# Redesigning a minibinder for an L,D-TPase catalytic domain-containing protein

The target, an L,D-TPase catalytic domain-containing protein: MPNYQIYIYTASRLLELYKDNQRIRSYPIAVGKKSTPTPPGNYYIATKTMQPGGVFGTRWLGLSIPYYGIHGTNNPMSIGQAVSKGCIRMYNHDVEELYQIIETETPVIIQA

The starting minibinder: GEELDYDEFFKETGGDFKKIAEKLLELLEEGKIKDDDELEFLISFFLNKAAKLAKKDPKNKKAEKAAELVKKLANAVGQEKELIKELKEYLKSQ

Predicted complex (target, then binder):
């Protein structure tokens, strides 16, 4: 089984997917605004949910930190901006691809 | 300050679906939710809890009902009357 890792860079608002220590994808994301930042740290994907709907778009990838997730959106204009209360938003087609590739326990490293 | 204390929200509800729904309804009716992004984050508490319970017990009916409510709330962001209606309907069934 390949070793996947997710790196989230809040300053550049990018999510990168690594397979066996090589970057294979880079996605634009929305992150938390300055007053409610996406918390830096080392986490993992704890849960995966299909079709959460509405503001969460097509996929939910719950993080090991409580209350936070990587999810789709019904507001794609927000992608690339620091506008959320801390969750990571992705275009629906991007999070669908990510969801299909990774499993629970995939490491997620969040940094500036 | 003027922002909700999210850690206190979680502690007060204890991660109980009924208590989360009751507190969301209270905050909506009191006008204490500042914007749609705050509401999205508060609904994510519910989603997180439903997803964790569903992973632990895939046939859990409480998790199924909570996931259905989450979907309805997520679709109704920006529609306060619909949010209140869905929360009240959920609470009647609990």
């Amino acid at each position: 089984m390949p070793n996947y890792q997710i790196y989230i860079y809040t300053a550049s608002r990018l999510l990168e997917l690594y397979k066996d220590n090589q970057r294979i994808r880079s996605y634009p994301i929305a992150v938390g605004k300055k007053s409610t930042p996406t918390p830096p740290g080392n986490y993992y994907i704890a849960t995966k949910t299909m079709q959460p709907g509405g503001v969460f778009g097509t996929r939910w990838l719950g993080l090991s930190i409580p209350y936070y997730g990587i999810h789709g959106t019904n507001n794609p204009m927000s992608i690339g901006q620091a506008v959320s209360k801390g969750c990571i938003r992705m275009y629906n087609h991007d999070v669908e691809e990510l969801y299909q590739i990774i499993e629970t326990e995939t490491p997620v490293i969040i940094q500036a | 300050g003027e922002e909700l204390d999210y850690d206190e929200f979680f502690k007060e509800t204890g991660g109980d679906f009924k208590k989360i729904a009751e507190k969301l309804l209270e905050l909506l009716e009191e006008g204490k939710i500042k914007d749609d992004d705050e509401l999205e984050f508060l609904i994510s508490f519910f989603l997180n809890k439903a997803a964790k319970l569903a992973k632990k017990d895939p046939k859990n009916k409480k998790a199924e009902k909570a996931a259905e409510l989450v979907k309805k709330l997520a679709n109704a962001v920006g529609q306060e009357k619909e949010l209140i209606k869905e929360l009240k309907e959920y609470l009647k069934s609990q």

All structures and outcomes here are computed predictions about the interface, not measurements.

## Around the target's Arg89 and Val55

The first trial changes the binder's glutamate 40 to leucine. The sequence containing this mutation is predicted to bind far more loosely than the starting design, which remains the template. Glu40, in helix 3, rests against the target's Val55 and Phe56 and forms a salt bridge with its Arg89. Leucine keeps both nonpolar contacts but cannot pair with arginine, so the missing charge is the likely cost.

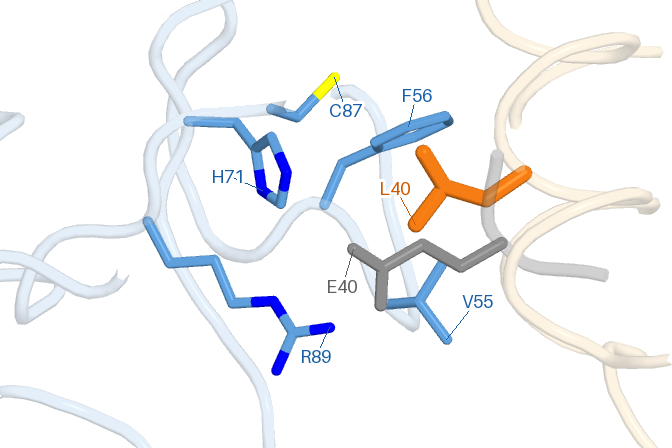
Glutamate 40 to leucine, with the old side chain gray, the new one orange, and target residues including Val55, Phe56 and Arg89 blue. Throughout, dashed lines are the polar contacts of just the one model drawn; the text goes by what most predictions agree on, which may be fewer bonds.

Here's my read on glutamate 38 to asparagine, glutamate 40 to lysine and alanine 74 to glycine: probably a large loss in predicted affinity. The model cannot place this variant reliably, leaving no new contacts to inspect. Lysine would bring a positive charge toward the target's Arg89, and glycine may loosen helix 4 where it meets the target's Val55.

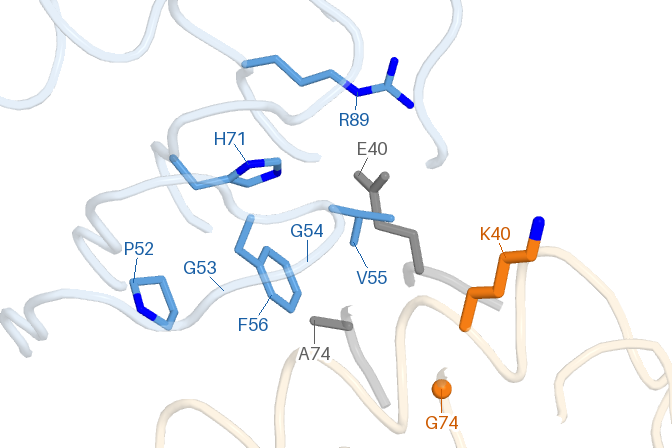
Glutamate 40 to lysine and alanine 74 to glycine, with target Val55, Phe56 and Arg89.

The glutamate 40 to aspartate variant is expected to show much weaker binding than the template. Aspartate keeps the charge but is one carbon shorter. It still touches the target's Val55 while losing Phe56 and the Arg89 bridge, which suggests that reach matters as well as charge.

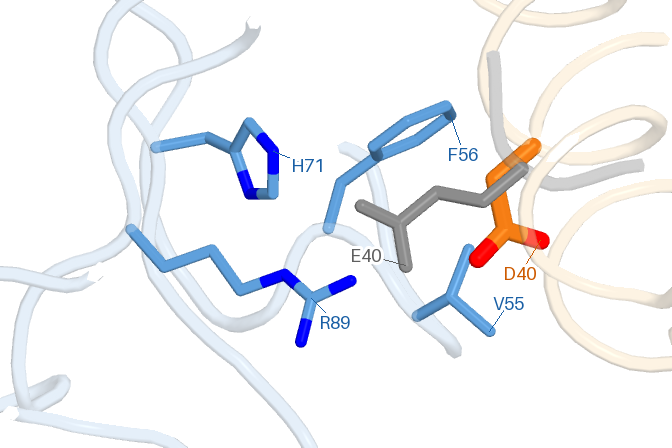
Glutamate 40 to aspartate, with target Val55, Phe56 and Arg89.

From what the model says, combining phenylalanine 41 to tyrosine, alanine 74 to aspartate and asparagine 75 to tyrosine likely diminishes binding sharply. No trustworthy bound arrangement emerges. In the template, Phe41 lies against the target's Tyr67, Tyr68, Lys85 and Cys87, while binder Ala74 and Asn75 hydrogen-bond to the target backbone at Val55 and Gly54. Extra charge and bulk may spoil that close approach.

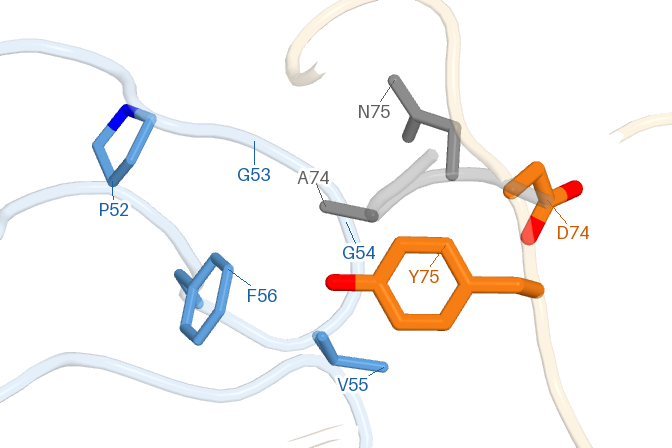
Alanine 74 to aspartate and asparagine 75 to tyrosine, laid onto the template's pose beside target Gly54, Val55 and Phe56.

## Along the target's Trp60 and Tyr67

Carrying serine 44 to valine, the binder is predicted to attach less firmly. Ser44, in helix 3, touches the target's Phe56 and Trp60 and hydrogen-bonds to the backbone of its Tyr67. Valine packs against all three, plus target Cys87, but has no hydroxyl to make the bond. The extra packing apparently fails to compensate.

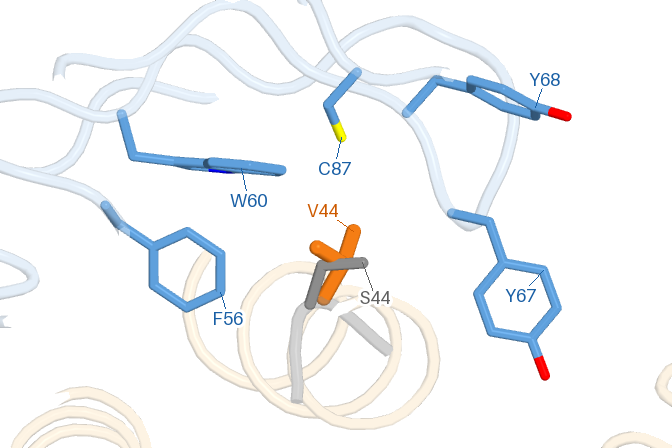
Serine 44 to valine, with target Phe56, Trp60, Tyr67 and Cys87.

The sequence containing phenylalanine 10 to valine is computed to bind more tightly, and it becomes the template. Either side chain touches the target's Tyr67 from helix 1. Elsewhere, binder Phe41 loses target Cys87 and binder Ala74 loses target Gly54, so the contacts do not explain the gain.

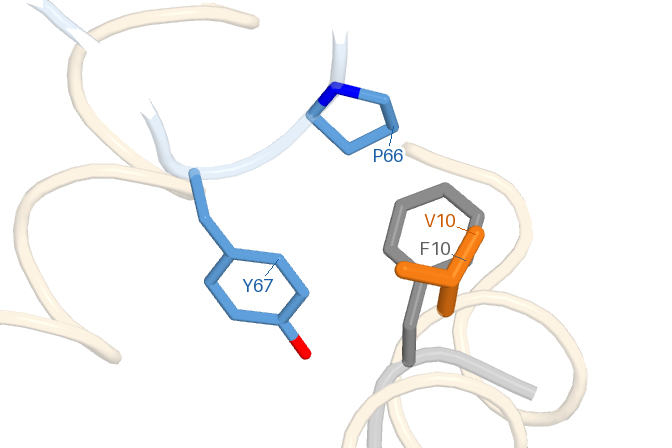
Phenylalanine 10 to valine, with target Pro66 and Tyr67.

My read on asparagine 48 to valine is a steep drop in predicted affinity. Asn48, in helix 3, only grazes the target's Trp60, Leu63, Ile65 and Pro66. Valine settles against Trp60, but binder Tyr6 loses its packing and backbone hydrogen bond with target Tyr67, and binder Phe45 leaves target Pro66. A side chain that branches so near the backbone may shift how the helix sits.

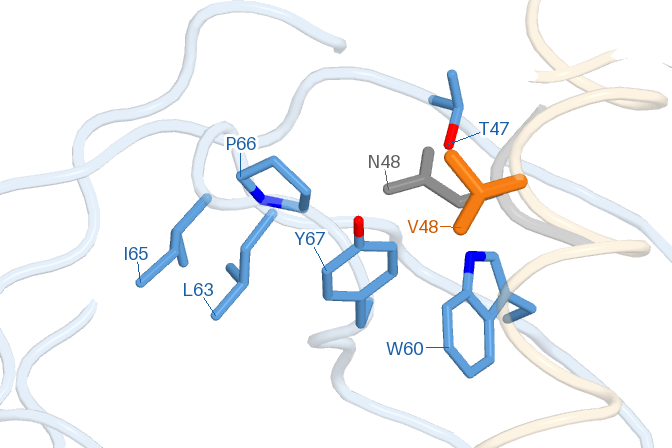
Asparagine 48 to valine, with target Trp60, Pro66 and Tyr67.

The variant with isoleucine 43 to leucine, asparagine 48 to glutamine and lysine 71 to arginine is expected to bind more strongly than the template, and all three mutations carry forward. Leu43 keeps isoleucine's contact with target Phe56. Arg71, in helix 4, hydrogen-bonds to the backbone of target Gln51, a residue that lysine only brushes.

The richest change in contacts is at binder position 48. One carbon longer than asparagine, glutamine hydrogen-bonds to the target's Thr47, Trp60 and Leu63 backbone, and packs against its Thr47, Trp60 and Gly62. An amide can both donate and accept hydrogen bonds, which plausibly suits this site, though the trial cannot divide the credit among the mutations.

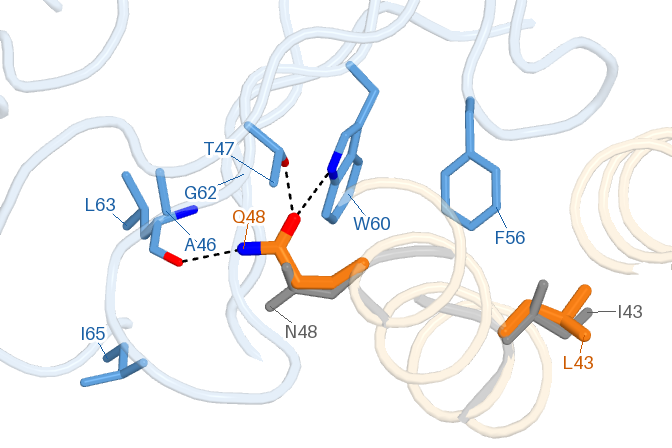
Asparagine 48 to glutamine and isoleucine 43 to leucine, with target Thr47, Phe56, Trp60 and Leu63.

## The binder's helix 3 and its flanks

According to the model, glutamate 3 to aspartate, glutamate 40 to glutamine and leucine 47 to phenylalanine together likely weaken binding a great deal. Asp3, in a loop, gains a salt bridge to target Lys85. Phe47 keeps the target's Trp60 but trades its Phe56 for Thr49 and Pro52. Gln40 retains glutamate's packing but, being neutral, loses the bridge to target Arg89, making it a plausible culprit given the earlier trials.

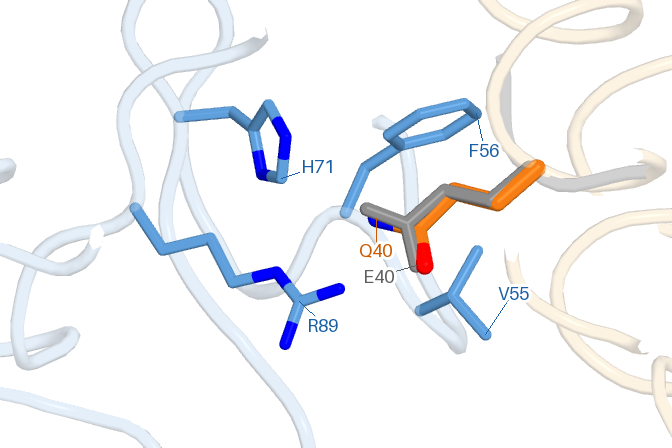
Glutamate 40 to glutamine, with target Val55, Phe56 and Arg89.

With tyrosine 6 to phenylalanine, phenylalanine 45 to alanine and valine 77 to tyrosine, the binder is predicted to attach much less firmly. Position 6 gives up its packing and backbone bond with target Tyr67 and meets target Lys85 instead. The small Ala45 keeps target Tyr67 but loses Pro66, and Tyr77, in a loop, has no stable partner to replace target Val55. Other contacts rearrange too, suggesting that the whole binder shifts.

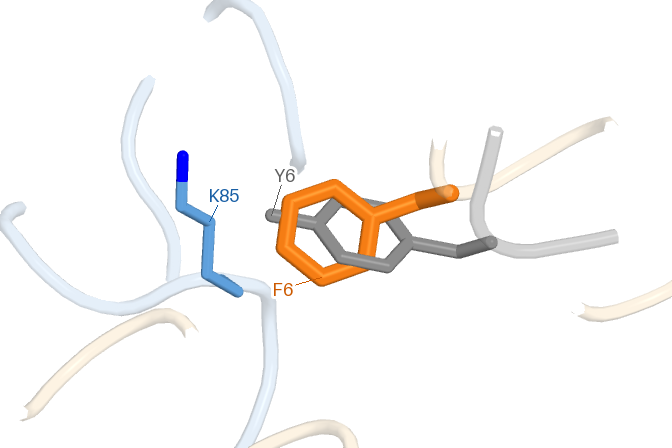
Tyrosine 6 to phenylalanine beside target Lys85, with the old binder laid onto the new pose.

The sequence containing phenylalanine 9 to leucine, glutamate 40 to histidine and phenylalanine 41 to tyrosine is modelled as binding far more loosely. Leu9 loses a marginal contact with target Tyr67, and Tyr41 keeps phenylalanine's partners. His40 exchanges the bridge to target Arg89 for a hydrogen bond to target His71, while binder Ser44 loses its bond to the target backbone. Those two polar losses may outweigh the new contacts.

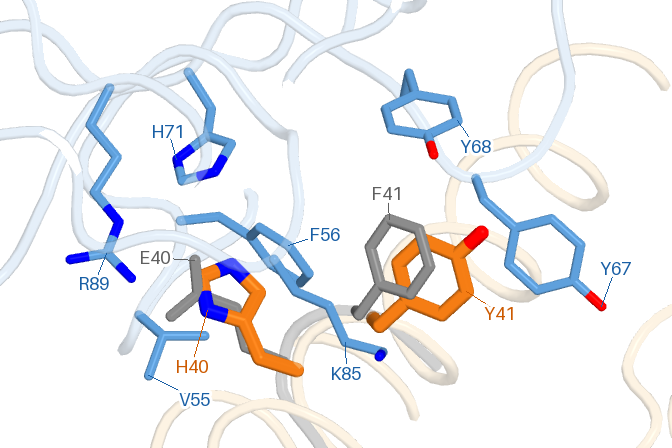
Glutamate 40 to histidine and phenylalanine 41 to tyrosine, with target Tyr67, His71 and Arg89.

My read on glutamate 38 to lysine, serine 44 to leucine and alanine 51 to arginine: probably a major loss in computed affinity. The model finds no dependable placement, so any explanation is tentative. Lys38 could repel target Lys85, Leu44 could crowd target Phe56 and Trp60, and Arg51 may not fit where alanine meets target Thr47.

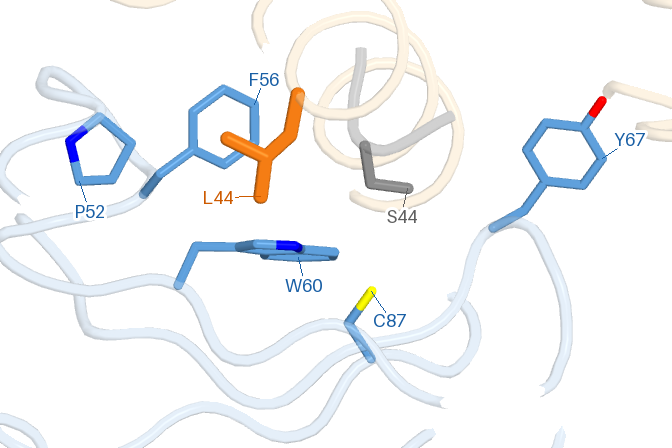
Serine 44 to leucine, with target Phe56, Trp60 and Tyr67.

The variant combining phenylalanine 9 to tryptophan, phenylalanine 45 to methionine and lysine 52 to glutamine is expected to show weaker binding than the template. Trp9 finds no lasting contact, Met45 keeps target Tyr67 but loses Pro66, and Gln52 only skims target Thr47, where lysine packs. A flexible methionine may cover the proline and tyrosine rings less well than a flat phenyl group does.

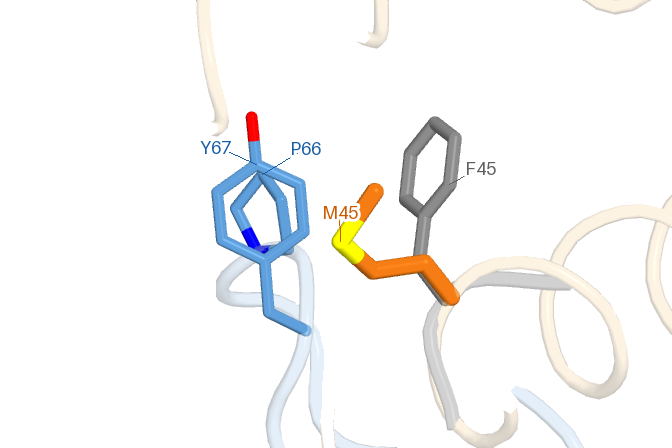
Phenylalanine 45 to methionine, with target Pro66 and Tyr67.

From what the model says, tyrosine 6 to valine, glutamine 48 to histidine and alanine 74 to tryptophan likely diminish binding severely. Where this variant sits is uncertain. Histidine may be unable to reproduce glutamine's hydrogen bonds, valine offers target Tyr67 less surface, and tryptophan is very large for a spot where the two backbones meet.

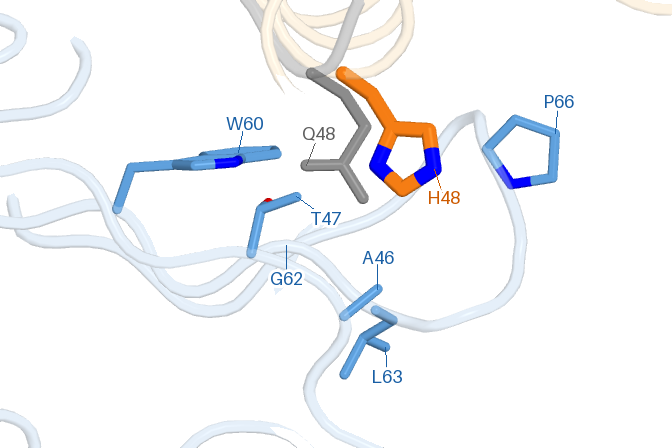
Glutamine 48 to histidine, with target Thr47, Trp60 and Leu63.

Carrying aspartate 37 to glutamine, leucine 42 to isoleucine and lysine 55 to tyrosine, the binder is predicted to hold on less firmly. Gln37 touches target Lys85 but lacks aspartate's salt bridge to target Arg89. Tyr55 loses lysine's hydrogen bond to the backbone of target Ala46, while position 42 stays peripheral. Helix 3 thus seems to lose a polar anchor toward each end.

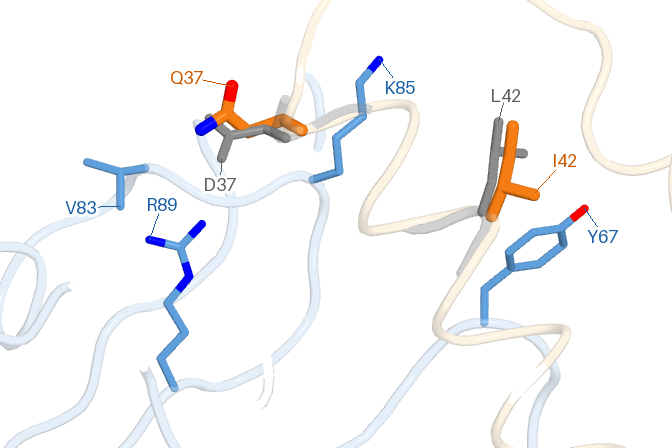
Aspartate 37 to glutamine and leucine 42 to isoleucine, with target Tyr67, Lys85 and Arg89.

The sequence containing phenylalanine 9 to leucine, valine 10 to leucine and leucine 43 to valine is computed to bind much more loosely. Leu9 stays marginal, Leu10 touches target Pro66 as well as Tyr67, and Val43 still meets target Phe56. Binder Arg71 loses its bond to target Gln51, but these modest changes do not readily explain so large a drop.

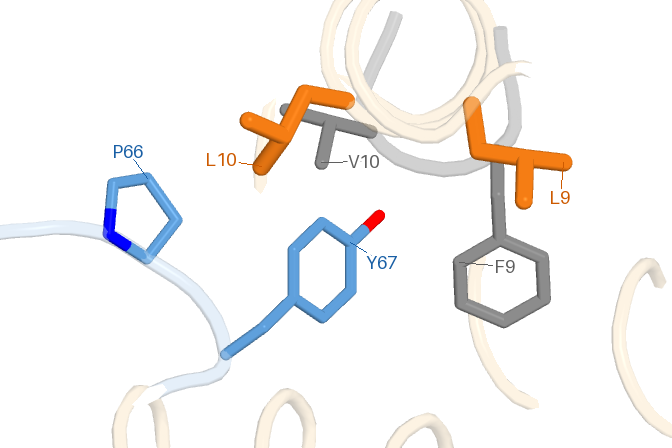
Valine 10 to leucine and phenylalanine 9 to leucine, with target Pro66 and Tyr67.

## The interface as a whole

The best design carries phenylalanine 10 to valine, isoleucine 43 to leucine, asparagine 48 to glutamine and lysine 71 to arginine. It is predicted to bind far better than the start, with a confidently modelled interface.

Its sequence: GEELDYDEFVKETGGDFKKIAEKLLELLEEGKIKDDDELEFLLSFFLQKAAKLAKKDPKNKKAEKAAELVRKLANAVGQEKELIKELKEYLKSQ

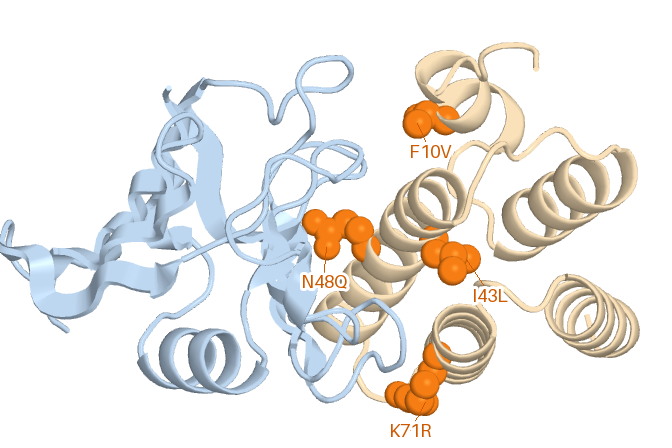
The final complex, with the target pale blue, the binder pale orange, and side chains that differ from the start as orange spheres.

The predictions favor a binder whose helix 3 combines packing with well-placed polar groups. The clearest preference is glutamate at position 40, with the charge and length to reach target Arg89, accompanied by Asp37. Position 44 favors a small hydrogen-bonding serine over valine, and position 48 does best with glutamine reaching the target's Thr47, Trp60 and Leu63, at least alongside binder Leu43 and Arg71.

Around those anchors, the favored binder covers target Phe56 with Leu43 and Leu47, and surrounds target Tyr67 with aromatic Tyr6, Phe41 and Phe45 plus a compact Val10. It also keeps a small Ala74 against the target backbone. Single mutations argue against shortening or neutralizing Glu40 and against valine at 44 or 48. Less directly, the combined trials warn against bulk at binder positions 44, 51 and 74, and against removing the ring at 45.